The target is an anti-sigma factor antagonist from Eubacteriales.

Target sequence: MEHVISEYSKDTLTLRVRGEIDHHSAKEVREQADRAICLYRAKEVCLDLSKVEFMDSSGLGLILGRHAKAAELGGRLTVLNPSARVERILTLAGTERLIPIRREKGGEKPKAAKHISQKGRL

Starting nanobody, numbered sequentially along the chain: QVQLQESGGGLVQSGGSLRLSCAASRNNNPILTMGWYRQAPGNQRELVASIPLLGIPEYVDSVKGRFTISRDIAENTVYLQMNSLNPEDTAVYYCKGLVLLSTGLRDYWGKGTQVTVSS

Co-folded model of the target and the binder:
Amino acid sequence: MEHVISEYSKDTLTLRVRGEIDHHSAKEVREQADRAICLYRAKEVCLDLSKVEFMDSSGLGLILGRHAKAAELGGRLTVLNPSARVERILTLAGTERLIPIRREKGGEKPKAAKHISQKGRL
Amino acid sequence: QVQLQESGGGLVQSGGSLRLSCAASRNNNPILTMGWYRQAPGNQRELVASIPLLGIPEYVDSVKGRFTISRDIAENTVYLQMNSLNPEDTAVYYCKGLVLLSTGLRDYWGKGTQVTVSS
């Protein structure tokens, strides 16, 4: 039911998105995010995508629209902790110049397993 | 299905200018990056210039300062302004678009437009 969990502290609004951002969920995510952005008018708005595995064109549009909404209200949008797939889409679109990407330790342990990979595909 | 159509190629004297255009067919999927590639006879296709949806264009060194890529997002159109052309710029120029589909990222290519620079 709730697609966005908002946390506000020290003029930073963190919006944690849950689930996929696609044409089915994008409207709900947009509306929930906008209510929080408009309510708090935070100087920094962080869109936390750590729980988002999939994003299509609706998700890209949502991110761009929230950047514009935050800027309209005097704030700035940052994307936190996107998956590798989501980050690739954002990078290929060139969004990082307008919408910084930041990675933070959310209290989760770093993934170490990828450093042990072998040259197994020969 | 995204279709790309180039125009603006032709024959020009060395030192001259041409402007290429590439229009993408209407579609509901964003085109993340558009760009120009070229292929001379006997050579591999090479990048000339690319421009993302947002941000700074990228150019191959041999065209920096002479070519300018630009993009009209609303019209899904990319342009290549080519100045100070020389015979080494002679090639077929291809438009490319990187499209975000529901199934993933996919490249689309135009059919190409010939640019010929005479000495």

All the structures and binding effects described here were computed, and only experiments could confirm them.

The first step made two replacements in the nanobody's CDR3, Ser102Ile + Leu105Gln. Ser102 had only grazed the target's Phe54, while Leu105 lay against its Arg88 and Leu92. The variant was a poorer predicted binder than the starting design, which remained the baseline. It could not be placed reliably on the target, so its contacts were unknown. A polar glutamine may have covered Leu92 less well than leucine, but either replacement could have been responsible.

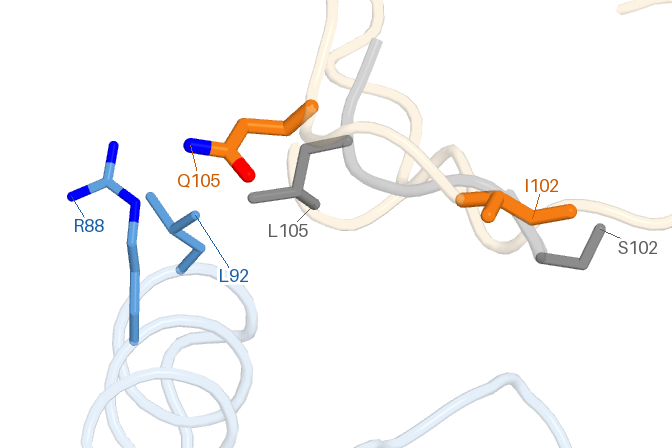
Ser102Ile + Leu105Gln near the target's Arg88 and Leu92, with old side chains in gray, new ones in orange and target residues in blue. In every panel, a dashed line is a polar contact in that particular model; the description keeps to bonds found in a majority of the models.

Next came Asn28Asp in CDR1, where the asparagine brushed the target's Ser57. The result was neither a better nor a poorer predicted binder, and the baseline stood. The aspartate made no lasting contact, which suggested that this position lay too far out for a new negative charge to matter.

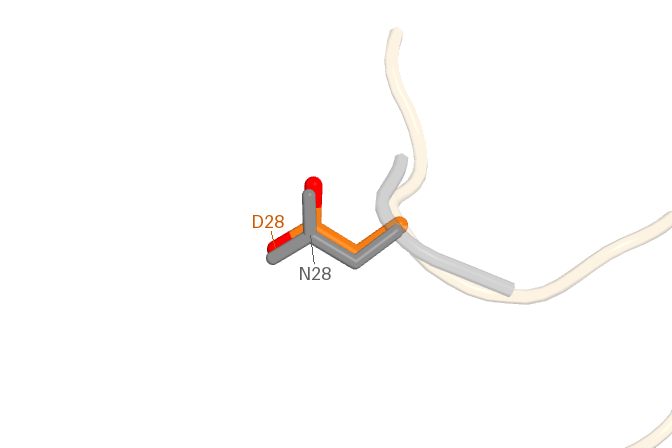
Asn28Asp, with no target residue near enough to be drawn.

In CDR2, Leu53Met changed a residue that rested against the target's Ala93 and shared a backbone-to-backbone hydrogen bond with it. This gave a better predicted binder, which became the baseline. Methionine kept both interactions and also reached the target's Leu60. Its longer, unbranched side chain probably let it cover hydrophobic helix surface that leucine had missed, without disturbing the backbone.

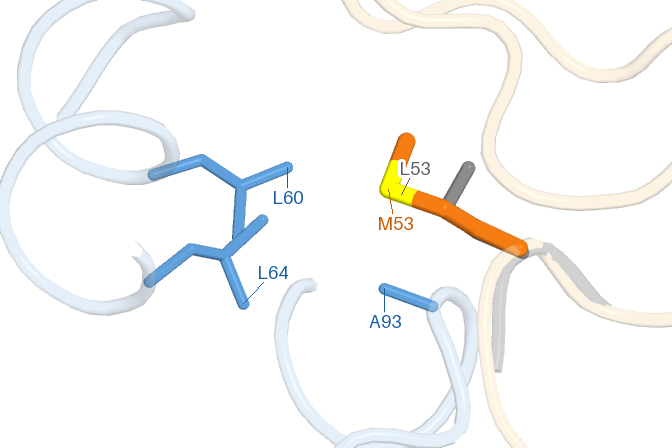
Leu53Met with the target's Leu60, Leu64 and Ala93.

Leu32Glu put an acid in place of a CDR1 leucine nestled among the target's Ile89, Leu92 and Ala93. The variant was a far poorer predicted binder and was dropped. No dependable binding arrangement emerged. Burying a carboxylate costs it the water that normally surrounds it, and these nonpolar target side chains probably offered nothing in return.

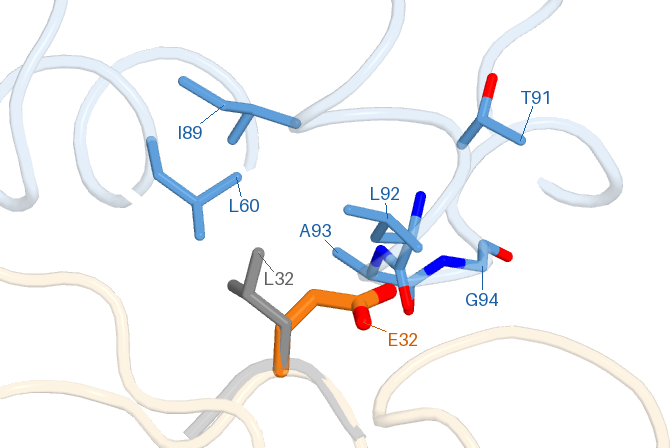
Leu32Glu laid onto the earlier design's pose, with the target's Leu60, Ile89, Thr91, Leu92, Ala93 and Gly94.

The following step, Ile56Tyr, enlarged a CDR2 residue that leaned on the target's Arg97. It produced an essentially equivalent predicted binder and was not kept. Tyrosine still lay against Arg97, while the nanobody's Leu54 gained a contact with the target's Leu64 and a backbone hydrogen bond to Arg97. These additions brought no clear benefit, a reminder that more contacts need not mean a better design.

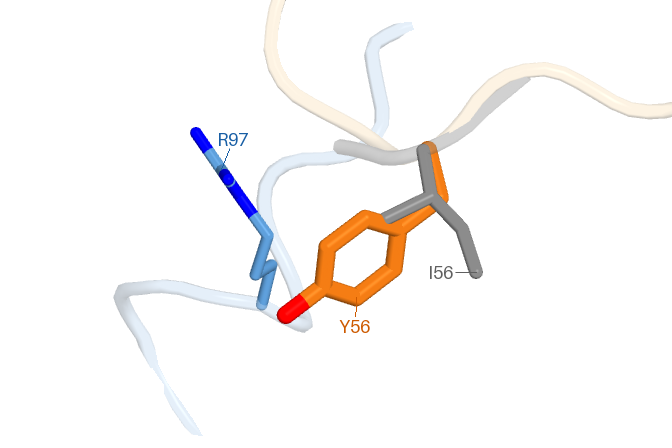
Ile56Tyr beside the target's Arg97, with the old binder laid onto the new pose.

Leu32Tyr + Gly55Val combined the leucine facing the target's Ile89, Leu92 and Ala93 with a CDR2 glycine that skimmed its Gly94 and Arg97. A far poorer predicted binder resulted, with no trustworthy position on the target, and the baseline was unchanged. Tyrosine may have been too bulky for the leucine's place, or valine may have resisted a backbone shape that glycine adopts easily. The pair could not distinguish these possibilities.

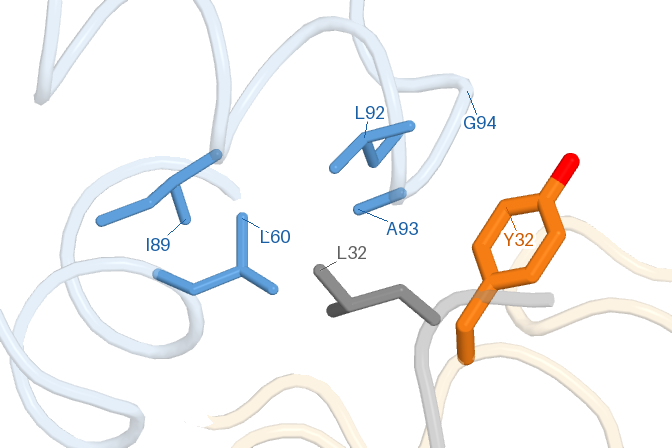
Leu32Tyr with the target's Leu60, Ile89, Leu92, Ala93 and Gly94.

Pro30Ala + Ile56Val trimmed two side chains. Pro30, in CDR1, had sat against the target's Ser57 and Leu60, and Ile56 against its Arg97. Together they made a better predicted binder, and both joined Met53 in the baseline. The backbones of the nanobody's Ala30 and Leu100 now hydrogen-bonded to Ser57, while Val56 had no persistent target contact and the nanobody's Leu105 came away from the target's Leu92. Removing the proline ring frees a backbone NH and loosens a loop, which may have helped the nanobody settle around Ser57. Neither replacement was tested alone, however, so the gain belonged to the pair.

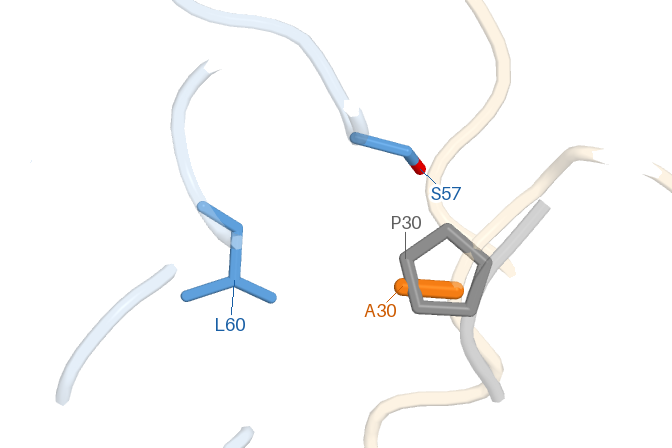
Pro30Ala with the target's Ser57 and Leu60.

Leu32Phe + Leu100Ile kept both positions hydrophobic but altered their shapes. Leu32 occupied the target's Ile89, Leu92 and Ala93 patch, and Leu100, in CDR3, touched its Asp56 and Ile89 besides bonding to Ser57. This variant was a far poorer predicted binder and was set aside. With no credible complex to inspect, the cause stayed uncertain. The aromatic ring may have crowded the patch, or isoleucine's branch near the backbone may have upset CDR3. Hydrophobicity alone was evidently not enough.

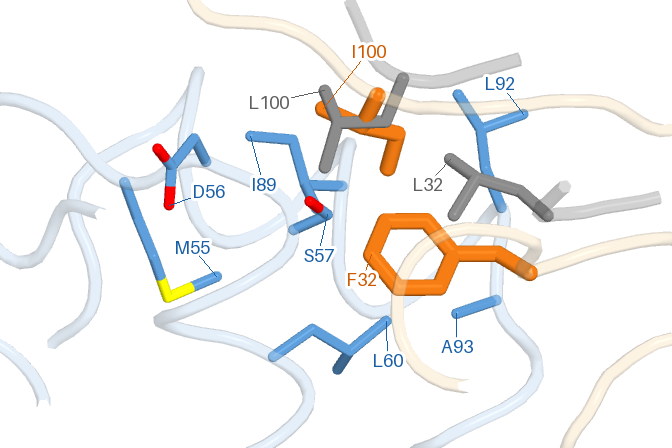
Leu32Phe + Leu100Ile with the target's Met55, Asp56, Ser57, Leu60, Ile89, Leu92 and Ala93.

Asn28Asp was then tried on the updated baseline, where the asparagine still just reached the target's Ser57. Once more the variant was a comparable predicted binder, and Asn28 stayed. Aspartate kept only the same glancing contact, so the new hydrogen bonds to Ser57 had apparently given position 28 no larger role.

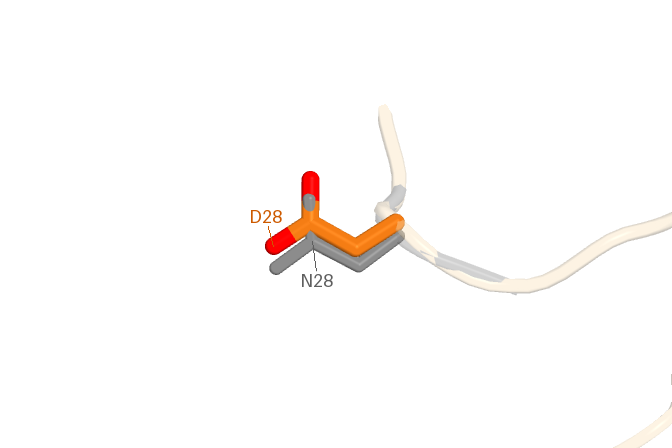
Asn28Asp on the updated baseline, with no target residue within drawing range.

In Leu32Tyr + Pro52Arg, the leucine on the target's Ile89, Leu92 and Ala93 was replaced along with a CDR2 proline that sat against its Gly94. The combination was a far poorer predicted binder and went no further. The model could not settle on how it bound. Every variant with an aromatic residue at 32 had now fared badly, pointing to limited room there, though each carried a second replacement and the long, charged arginine could have done harm of its own.

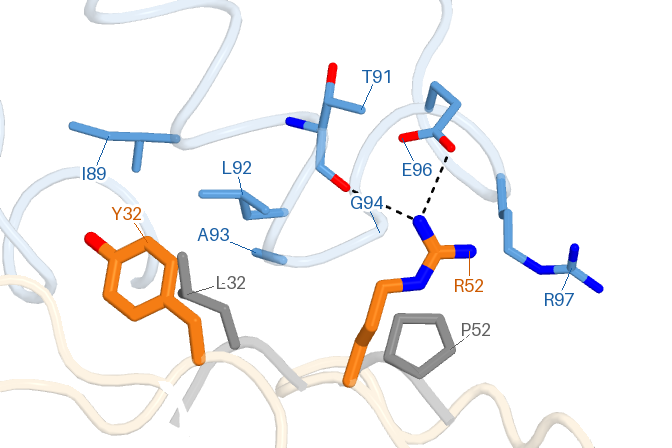
Leu32Tyr + Pro52Arg with the target's Ile89, Thr91, Leu92, Ala93, Gly94, Glu96 and Arg97.

Leu54Asp addressed a CDR2 residue whose backbone hydrogen-bonded to that of the target's Ala93 and whose side chain lay on its Thr95 and Leu98. On its own, this replacement made a far poorer predicted binder, so leucine was retained. Aspartate preserved the hydrogen bond and still touched Leu98, but lost Thr95. The damage therefore seemed to come from the side chain, with a short, charged group now facing a greasy surface that leucine had covered well.

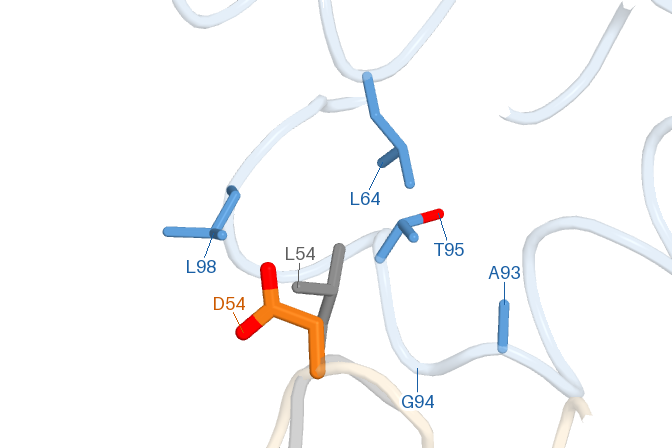
Leu54Asp with the target's Leu64, Ala93, Gly94, Thr95 and Leu98.

Glu58Lys reversed the charge of a CDR2 residue that had no consistent contact with the target. The variant was much the same as a predicted binder and was not adopted. Lysine found no partner either, and the charge at this position probably mattered little because it lay outside the interface.

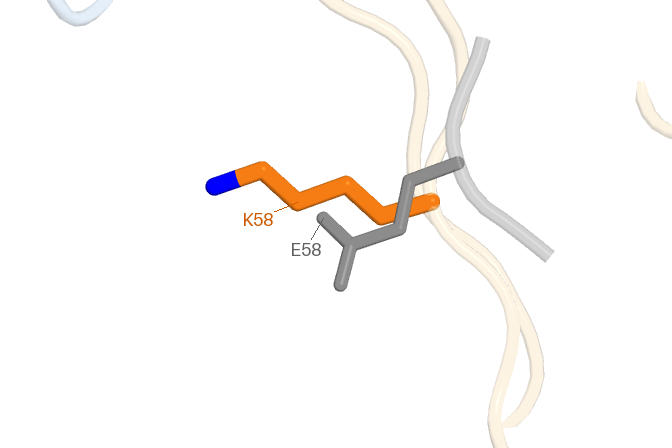
Glu58Lys, with no target residue close enough to show.

Pro52Val changed only the proline that rested on the target's Gly94. The outcome was a poorer predicted binder, and the proline stayed. Valine touched Ala93 as well as Gly94, so lost contacts did not explain the decline. Its branched side chain may have fitted awkwardly just ahead of the nanobody's residues 53 and 54, whose backbones bonded to the target.

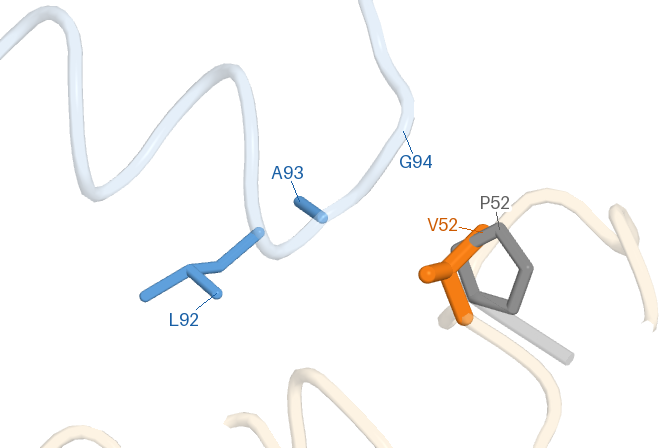
Pro52Val with the target's Leu92, Ala93 and Gly94.

Asn28Arg + Pro52Ala paired the residue at the fringe of the target's Ser57 with that same proline on its Gly94. This variant was about level with the baseline as a predicted binder and did not displace it. Arg28 hardly met Ser57, and Ala52 came only lightly against the target's Leu92, Ala93 and Gly94. Unless the two replacements offset each other, the proline ring was dispensable. Set beside the valine result, this suggested that compactness was what position 52 needed.

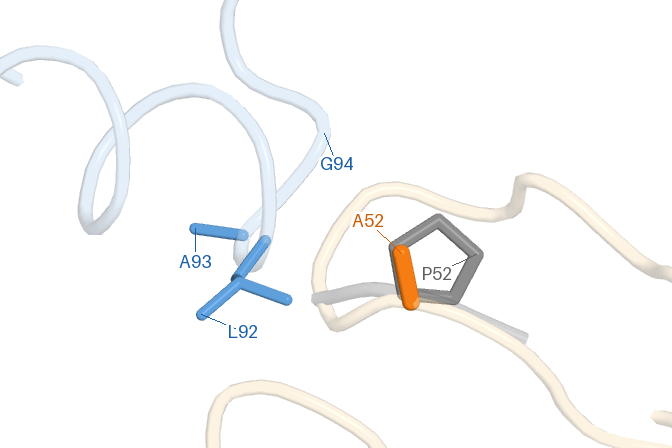
Pro52Ala with the target's Leu92, Ala93 and Gly94.

Pro52Gln + Gly55Trp added bulk at two CDR2 positions, the proline on the target's Gly94 and the glycine in faint contact with its Arg97. They yielded a poorer predicted binder, which was discarded. Gln52 hydrogen-bonded to the backbone of the target's Thr91 and touched Ala93 and Gly94, while Trp55 did no more than graze Arg97. Meanwhile the nanobody's Met53 lost its backbone hydrogen bond with Ala93. One or both larger side chains had probably shifted the loop, trading an established bond for a less useful one.

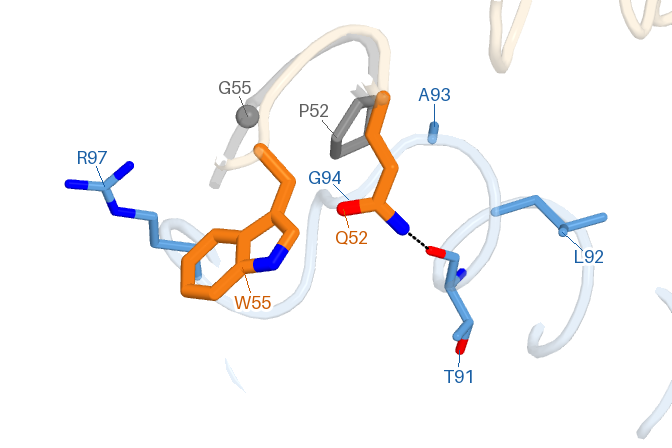
Pro52Gln + Gly55Trp with the target's Thr91, Leu92, Ala93, Gly94 and Arg97.

Asn28Ser shortened the CDR1 residue on the outskirts of the target's Ser57. It left the nanobody an equally good predicted binder, as near as could be told, and the baseline held. Serine's contact with Ser57 was just as slight, in keeping with a position that contributed little.

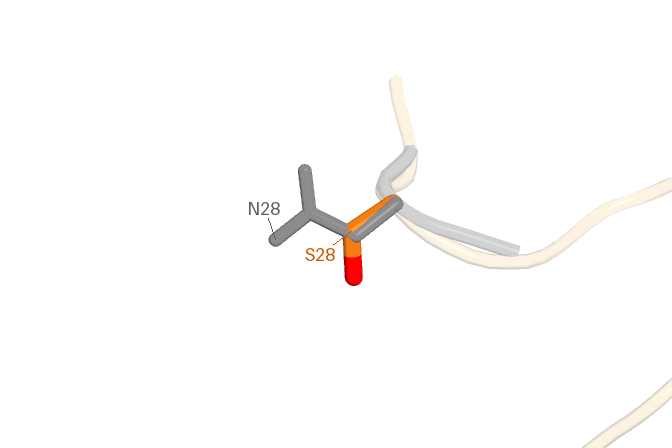
Asn28Ser, with no target residue lying near enough to appear.

Asn28Tyr + Gly55Arg replaced two residues with only marginal contacts, to the target's Ser57 and Arg97 respectively. The pair made a poorer predicted binder and was not carried forward. Tyr28 remained marginal, but Arg55 lay against the target's Gly94 and formed a salt bridge with its Glu96, and the nanobody's Leu54 reached the target's Leu64. These gains did not account for the outcome. Since position 28 had tolerated other residues, loss of the glycine's backbone freedom was the likelier cause, although no step isolated it.

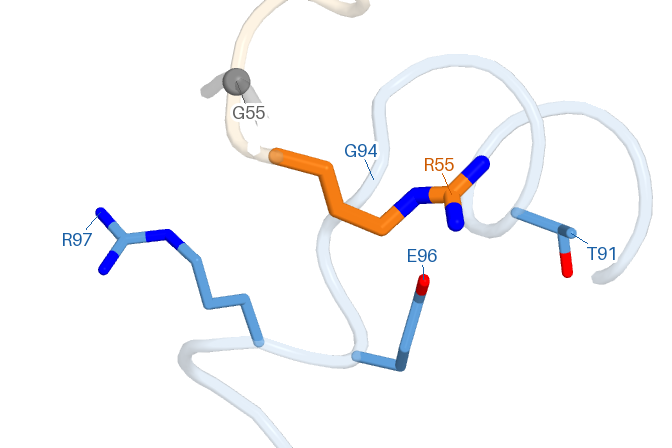
Gly55Arg with the target's Thr91, Gly94, Glu96 and Arg97, the old binder laid onto the new pose.

Leu32Ile exchanged the leucine among the target's Ile89, Leu92 and Ala93 for its isomer. As a predicted binder the variant roughly matched the baseline, which kept Leu32. Isoleucine held on to Leu92 and Ala93 but not Ile89, which the nanobody's Leu105 now touched. An aliphatic side chain of the same size thus seemed acceptable, unlike the charged one and the aromatic ones tried earlier with other replacements.

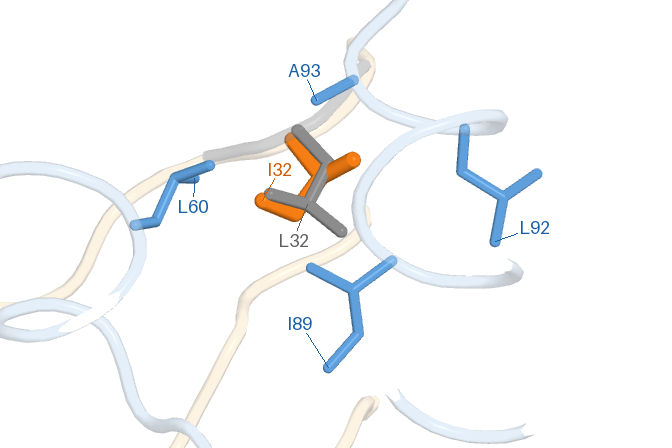
Leu32Ile with the target's Leu60, Ile89, Leu92 and Ala93.

The best design overall carried Pro30Ala + Leu53Met + Ile56Val. It was a far better predicted binder than the starting nanobody, although its modelled interface was only moderately certain.

Final sequence: QVQLQESGGGLVQSGGSLRLSCAASRNNNAILTMGWYRQAPGNQRELVASIPMLGVPEYVDSVKGRFTISRDIAENTVYLQMNSLNPEDTAVYYCKGLVLLSTGLRDYWGKGTQVTVSS

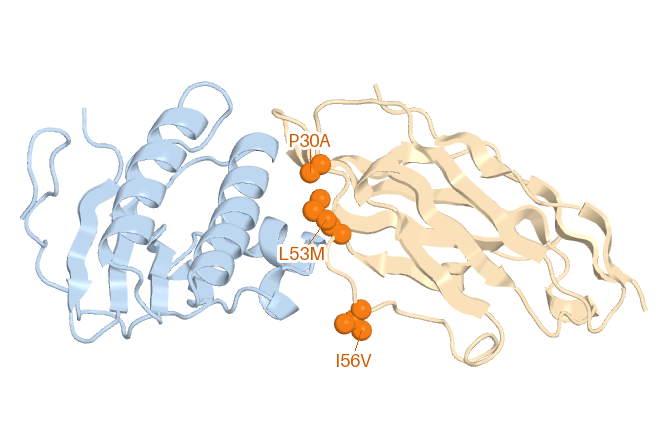
The whole final complex, with the target in pale blue, the nanobody in pale orange and the side chains that differ from the start as orange spheres.

The predictions favored a nanobody that covered the target's hydrophobic helix surfaces with closely fitting aliphatic side chains. Nanobody position 32 did best with leucine or isoleucine against the target's Leu92 and Ala93. Methionine at 53 extended the coverage to Leu60, and leucine at 54 suited Thr95 and Leu98. In CDR3, Leu98, Leu100 and Leu105 met the target's Leu92, Ile89 and Arg88 respectively, though none was varied alone.

The polar part of the modelled interface relied largely on backbone atoms. Nanobody residues 53 and 54 bonded to the backbone of the target's Ala93, Thr33 to that of Leu92, and the backbones of Ala30 and Leu100 to Ser57. The predictions favored alanine at 30 together with valine at 56, a compact proline or alanine at 52, and probably glycine at 55. They argued most clearly against acidic residues at 32 and 54 and, less directly, against aromatic rings at 32 and added bulk at 52 or 55. Positions 28 and 58 offered little to gain, and neither an extra hydrogen bond nor a salt bridge at the rim was enough to make a better predicted binder.